# Supplementary note: sequence variation in a minibinder against NADH-quinone oxidoreductase subunit C

The target surface covered by the binder was mixed in character: aromatic and aliphatic side chains lay beside acidic ones, contributed by helices, strands and loops. It belonged to bacterial NADH-quinone oxidoreductase subunit C, part of a respiratory-chain enzyme. The binder was a 93-residue helical minibinder.

Target sequence: MDRTLARLLESALGPQLVGPVTGRHDTTEIRVQPTAIAAVLTTLHDDPRFRFELLADLCGVDTGTDLQVVYHLWSDRTPDWLRVICEPLPREDPRIPSVTFLWKGAEWAEREAYDMFGIVFEGNRDLRRIYMPPDYESFPLRKDFPLPDEASRTPGMGVRDVEQMHQPIGAVAGAPARRDHSGPS

Starting binder sequence: MEEIIRRLKESPFMFIRLLGEKLERFEKVAAYNPGGNGFDLKEFLEHYLDNVELPPSARELAEAFLSFVNEVKDGRGDKVEEFLEIVDEFERR

In the starting model, binder helix 2 placed M14, F15 and L18 near target H72 and W81, while binder K22 and R25 formed salt bridges with target D57 and E112. Binder helix 3 set F44 and H47 against target W108, and the loop after it met target L54 and W74. Every structure here, and every change in binding, was computed, not measured. Each variant was compared with the template, meaning the best design so far.

## 1. M14Y, L18I and N51R

In the template, M14 made a backbone H-bond to target D26 and packed against H72 and W81. L18 lay on D57 and H72, and N51 grazed K104 and G105. It seems that the variant was predicted to bind less strongly than the template, which was kept. Y14 retained its contacts and added T27, R83 and an H-bond to H72; I18 changed little. R51 sat near the like-charged K104, a possible cost, but the contacts do not settle the matter.

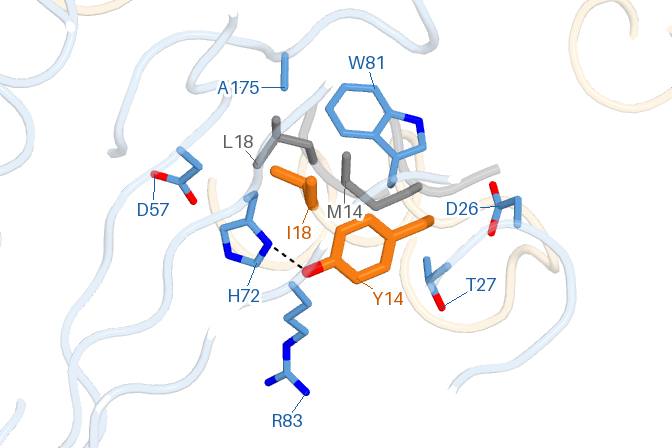
M14Y and L18I, with the old side chains in gray, the new ones in orange and target residues including D26, H72 and W81 in blue. Throughout, dashed lines are the polar contacts of just the one model drawn; a bond that most other predictions lack is treated as absent in the text.

## 2. D40T, Y48R and P55R

D40 had no steady target contact. Y48 H-bonded to the backbone of target A56 and packed against that residue, while P55 rested on L54 and W74. The predicted verdict was strongly reduced binding, so the template stood. The model gave no reliable placement for the variant, leaving its new contacts unknown. Two arginines replacing an aromatic ring and a proline in apolar surroundings may have been poorly accommodated.

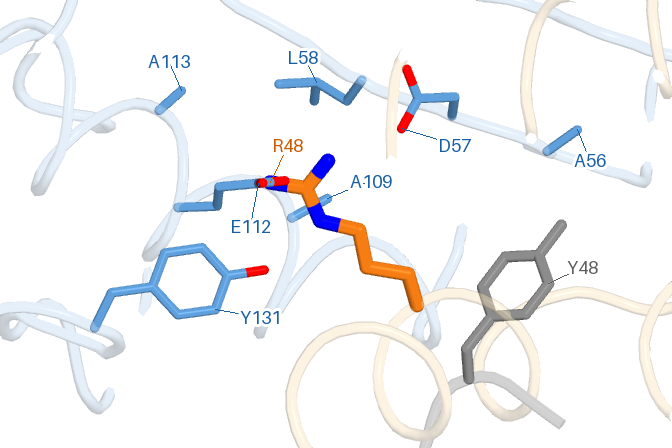
Y48R laid onto the earlier design's pose, near target A56, D57 and E112.

## 3. K22Y and V52I

K22 formed salt bridges with target D57 and E112, and V52 packed on L54. The computed effect of the paired substitutions was unfavorable for binding, and neither was adopted. Y22 H-bonded to D57 and to the backbone of A56, while I52 stayed on L54. Tyrosine, lacking a positive charge, could not replace either salt bridge, which probably mattered.

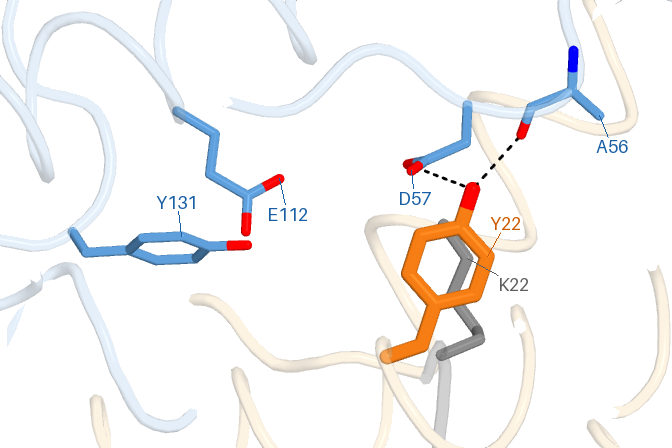
K22Y beside target A56, D57, E112 and Y131.

## 4. F15L, F44Y and P55W

F15 packed on target W81; F44 on W108, A109, E112 and I130; P55 on L54 and W74. Variant against template, the predicted advantage lay with the template, which was retained. L15 still met W81, and Y44 H-bonded to E112 while touching Y131. W55 only brushed A56, so the apolar contacts of P55 were lost, perhaps contributing to the drop.

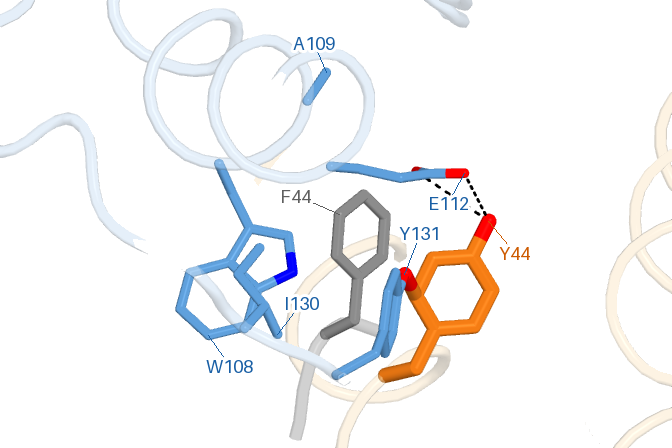
F44Y among target W108, A109, E112, I130 and Y131.

## 5. V52A and E53K

V52 packed on target L54, which binder E53 touched only lightly. My guess, following the prediction, is that this pair weakened binding; the template was unchanged. K53 gained a salt bridge with target E53, but A52 had no steady contact, and F44 lost W108, A109 and I130 as the pose shifted. The smaller alanine probably gave up useful apolar contact.

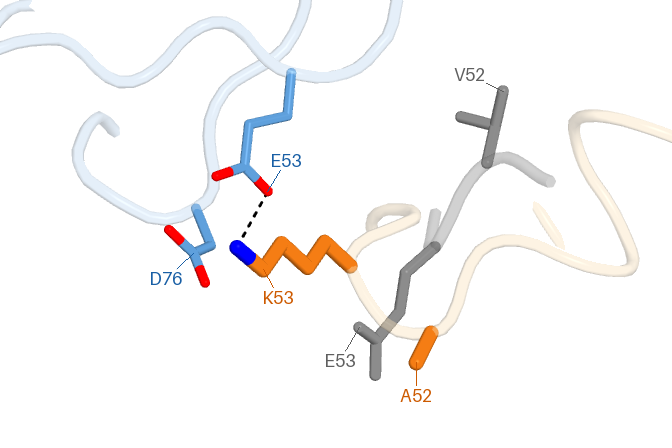
V52A and E53K near target E53 and D76, with the old binder laid onto the new pose.

## 6. M14I, Y48R and E53D

M14 held target D26 through its backbone and packed on H72 and W81. Y48 was bonded to the backbone of A56, and E53 skimmed L54. As assessed computationally, the binder underperformed the template by a wide margin, and the template remained. Its placement was again too uncertain to read contacts. Y48R was common to this variant and variant 2, making the charged side chain a suspect, though not an isolated cause.

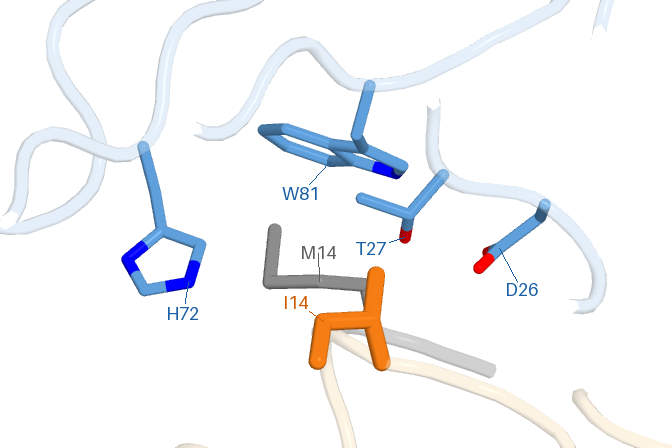
M14I laid onto the earlier design's pose, near target D26, T27, H72 and W81.

## 7. R25E, Y32H and L54M

R25 formed salt bridges with target D57 and E112 and packed on L141. Y32 lay on F145 and L147, and binder L54 on target L54. It seems that this variant was predicted to bind far less strongly than the template, which was kept. E25 now sat close to the like-charged E112, H32 met M132 and F145, and M54 scarcely reached W74. Charge reversal at position 25 was the likeliest problem.

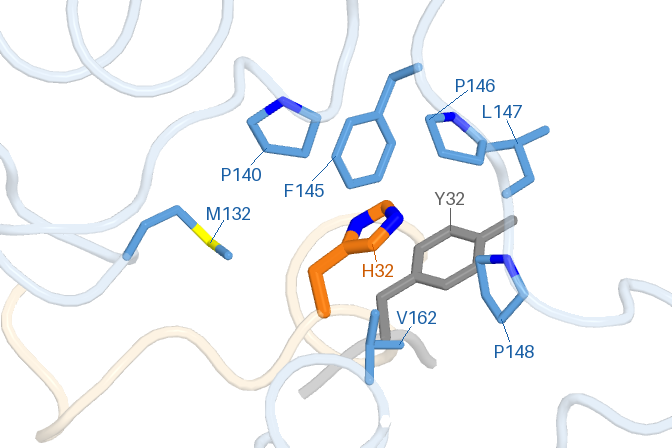
Y32H near target M132, P140, F145 and L147.

## 8. L41K and E43Q

L41 made no steady target contact, and E43 only grazed W108. The predicted verdict was improved binding, so both substitutions were carried into the template. Neither K41 nor Q43 gained a steady contact. Elsewhere, F13 reached target H25 and R25 H-bonded to the backbone of G60, but salt bridges from K22 and R25 disappeared. The contacts do not explain the gain.

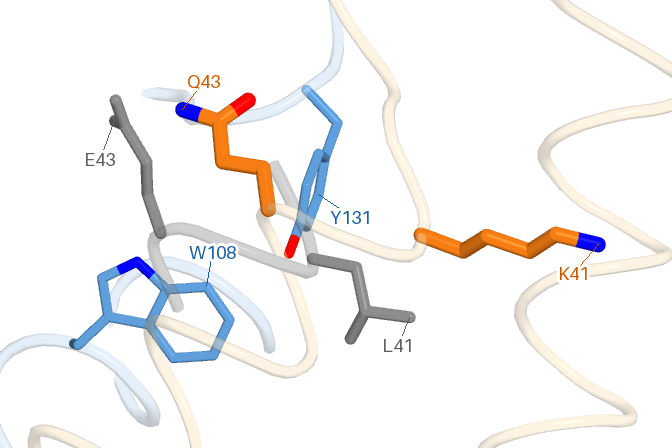
L41K and E43Q near target W108 and Y131.

## 9. Y32R, V52N and A58F

In the new template, Y32 packed on target F145, P148 and H166; V52 lightly touched L55 and A56; A58 lay on W81. The computed effect of the three substitutions was favorable for binding, and all became part of the template. R32 packed on P140, L141 and F145, N52 on L54, and F58 on L54, W74 and W81. The larger aromatic side chain at 58 probably helped by covering more apolar surface, although its share was not isolated.

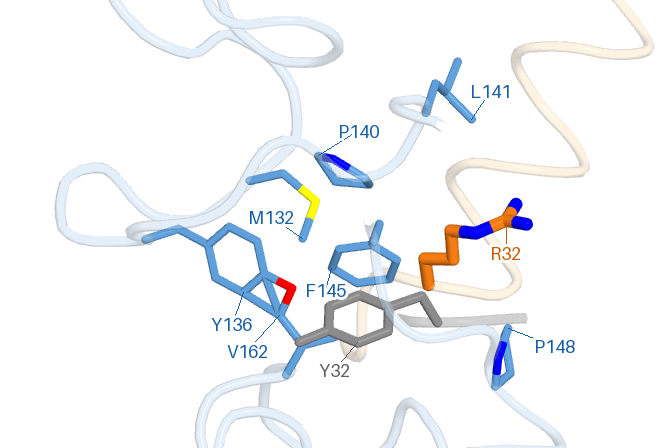
Y32R near target P140, L141, F145 and P148.

## 10. F13K and L18I

F13 barely met target D26, whereas L18 packed on D57, H72 and W81. Between variant and template, the prediction was roughly a tie, and the template was not replaced. K13 remained marginal, and I18 kept all three of L18's contacts. Isoleucine's similar size and apolar character plausibly made that exchange easy to absorb.

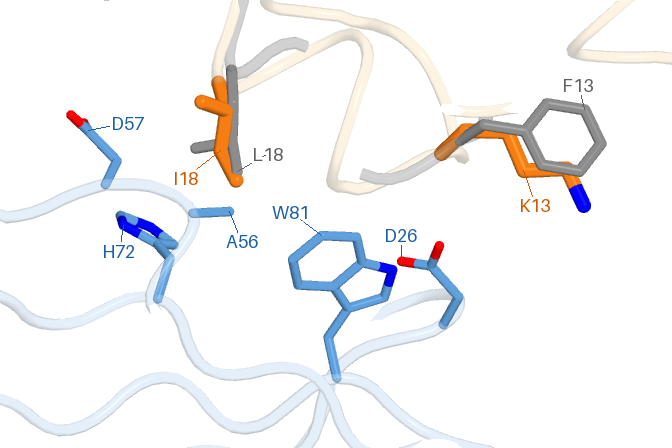
F13K and L18I near target D26, D57, H72 and W81.

## 11. F15R and F44M

F15 packed on target A56 and W81, and F44 on W108, E112 and I130. My guess, based on the prediction, is that this pair weakened binding severely; the template stayed in place. R15 barely touched W81, while M44 packed on Y131 and made a backbone H-bond to it. Replacing an aromatic side chain with a charged one at position 15 probably suited the apolar contact poorly.

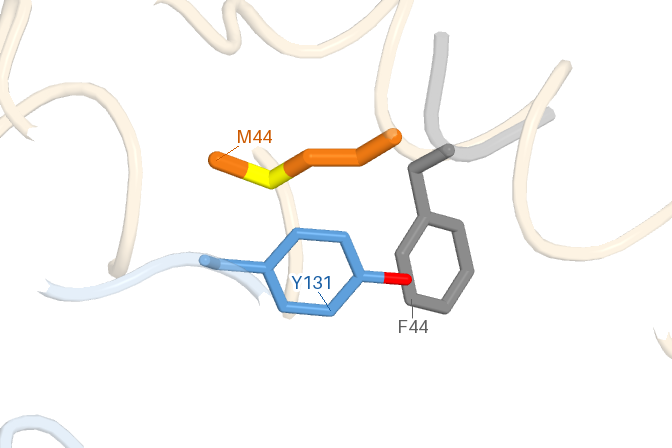
F44M near target Y131, with the old binder laid onto the new pose.

## 12. K41F and F44N

K41 had no steady target contact; F44 packed on W108, E112 and I130. As assessed computationally, the binder performed about like the template, which was retained. F41 reached Y131. N44 kept W108 and I130 and H-bonded to E112 and Y131, so polar contacts may have offset the lost aromatic ring.

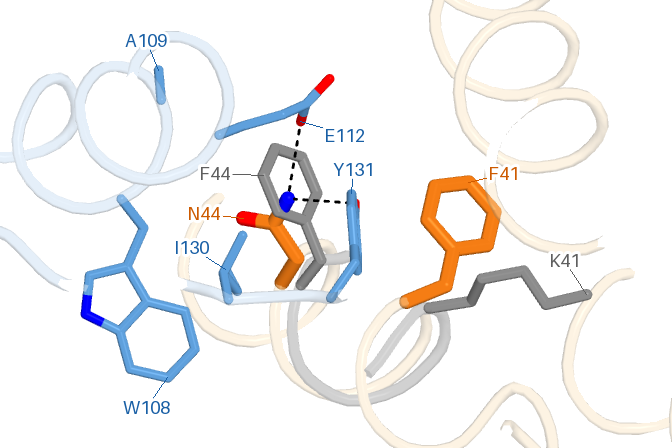
K41F and F44N among target W108, E112, I130 and Y131.

## 13. D40L, K41F and E53P

D40 and K41 lacked steady target contacts, and binder E53 barely met target L54. It seems that the variant was predicted to bind about as strongly as the template, so nothing was carried forward. L40 and F41 both packed on Y131, while P53 touched target E53 and L54 only lightly. The added apolar contact apparently brought little net benefit.

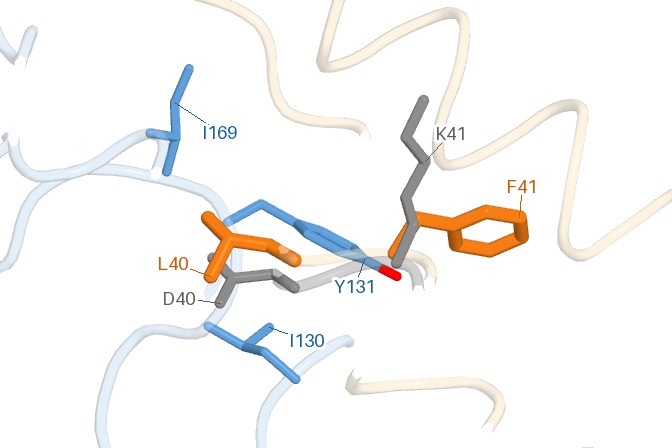
D40L and K41F near target I130, Y131 and I169.

## 14. R25Q, N33L and Y48W

R25 held target D57 and E112 through salt bridges. N33 H-bonded to the backbone of Y131 and packed on M132; Y48 H-bonded to the backbone of A56 and packed there. The predicted verdict was greatly reduced binding, and the template was kept. Q25 packed on L141, L33 retained only M132, and W48 kept its A56 H-bond and added one to D57. Uncharged glutamine could not form R25's salt bridges, a likely contributor.

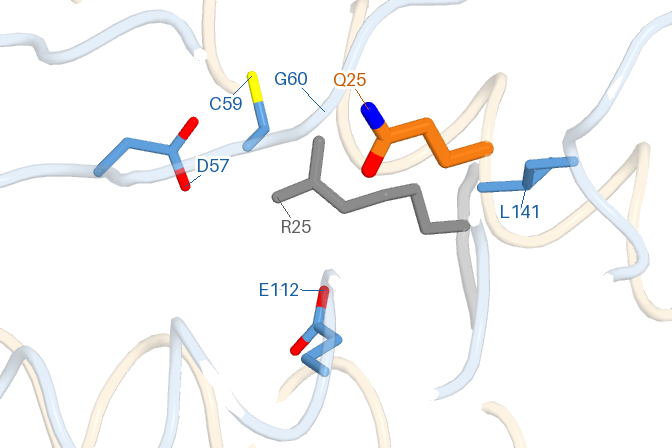
R25Q near target D57, C59, E112 and L141.

## 15. G38K and K41F

Neither G38 nor K41 had a steady target contact. The computed effect was neutral for binding, and the template did not change. K38 packed on Y131 and H-bonded to the backbone of R129, but lay close to the like-charged R111 and R128; F41 grazed Y131. Repulsion may have cancelled the new contacts.

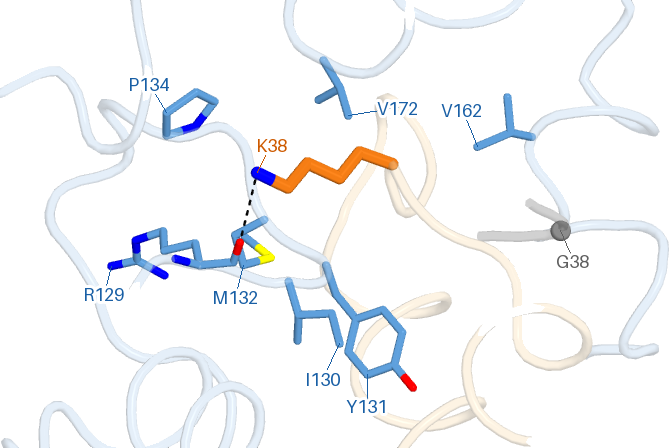
G38K near target R129, Y131 and M132, with the old binder laid onto the new pose.

## 16. M14L, R32Y and F58S

M14 made its backbone H-bond to target D26 and packed on T27, H72 and W81. R32 lay on P140, L141 and F145, and F58 on L54, W74 and W81. Variant against template, the prediction gave the template a large advantage, and it was retained. L14 lost T27, Y32 exchanged L141 for P148, and S58 barely touched W81. Small, polar serine probably left apolar surface uncovered.

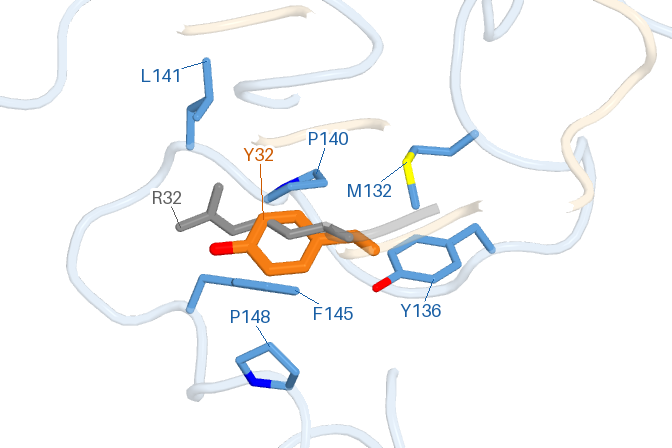
R32Y near target P140, L141, F145 and P148.

## 17. F44N and E53P

F44 packed on target W108, E112 and I130, while E53 skimmed L54. My guess, in line with the prediction, is that this pair left binding about unchanged; the template was kept. N44 H-bonded to E112 and Y131 and stayed on I130 but lost W108, and P53 packed on L54. New polar contacts may again have compensated for the missing ring.

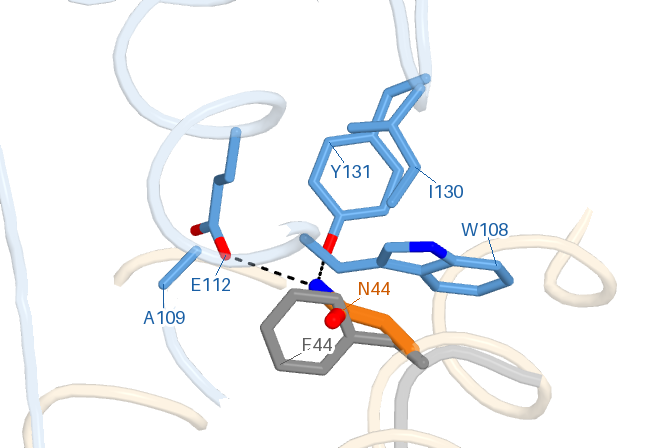
F44N among target W108, E112, I130 and Y131.

## 18. M14W and E53L

M14 held target D26 through its backbone and packed on T27, H72 and W81; binder E53 barely met L54. As assessed computationally, the binder fell far short of the template, which remained in place. W14 kept the D26 H-bond and touched A56, H72 and W81, and L53 packed on L54. F15, however, lost A56 and W81, perhaps because the bulky tryptophan crowded it.

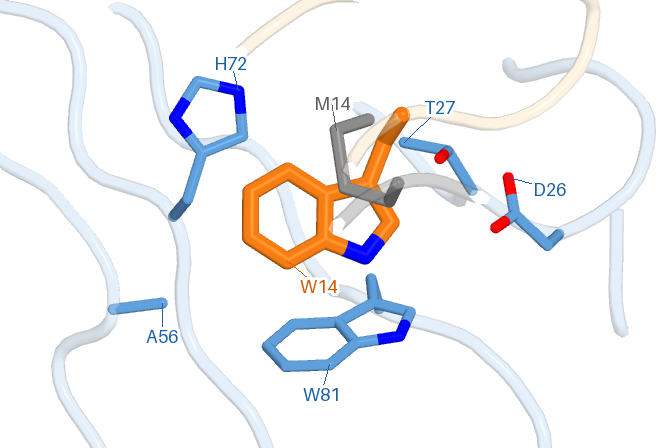
M14W near target D26, T27, A56, H72 and W81.

## The best design

The overall best was the template from variant 9, carrying Y32R, L41K, E43Q, V52N and A58F. Its predicted binding was far better than that of the starting design.

Final binder sequence: MEEIIRRLKESPFMFIRLLGEKLERFEKVAARNPGGNGFDKKQFLEHYLDNNELPPSFRELAEAFLSFVNEVKDGRGDKVEEFLEIVDEFERR

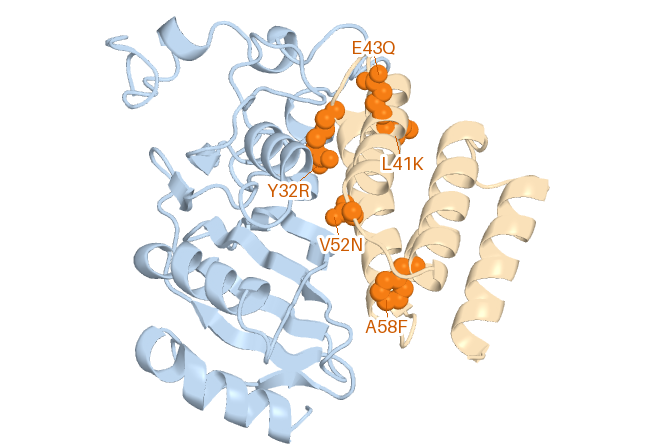
The whole final complex, with the target in pale blue, the binder in pale orange and the side chains that differ from the start as orange spheres.

## What this target wants from a binder

The predictions favored a positive side chain at binder position 25, facing target D57 and E112; glutamate and glutamine both appeared in much weaker variants. Lysine at 22 served the same acidic patch. Methionine at 14 and phenylalanine at 15 suited the surface around target H72 and W81, since every replacement tried there came with a loss, always alongside other substitutions. Position 18 needed an apolar side chain, and isoleucine was tolerated in one pairing.

Tyrosine at 48, beside target A56, was worth keeping: arginine and tryptophan appeared only in much weaker variants. Phenylalanine at 58 and arginine at 32 arrived together in a gain and left together in a loss, so their separate shares remain unknown. Position 44 accepted asparagine, whereas positions 40 and 41 tolerated apolar side chains without clear benefit. The main things to avoid were negative charge at 25, arginine at 15 or 48, and the loss of apolar cover near target L54, W74 and W81.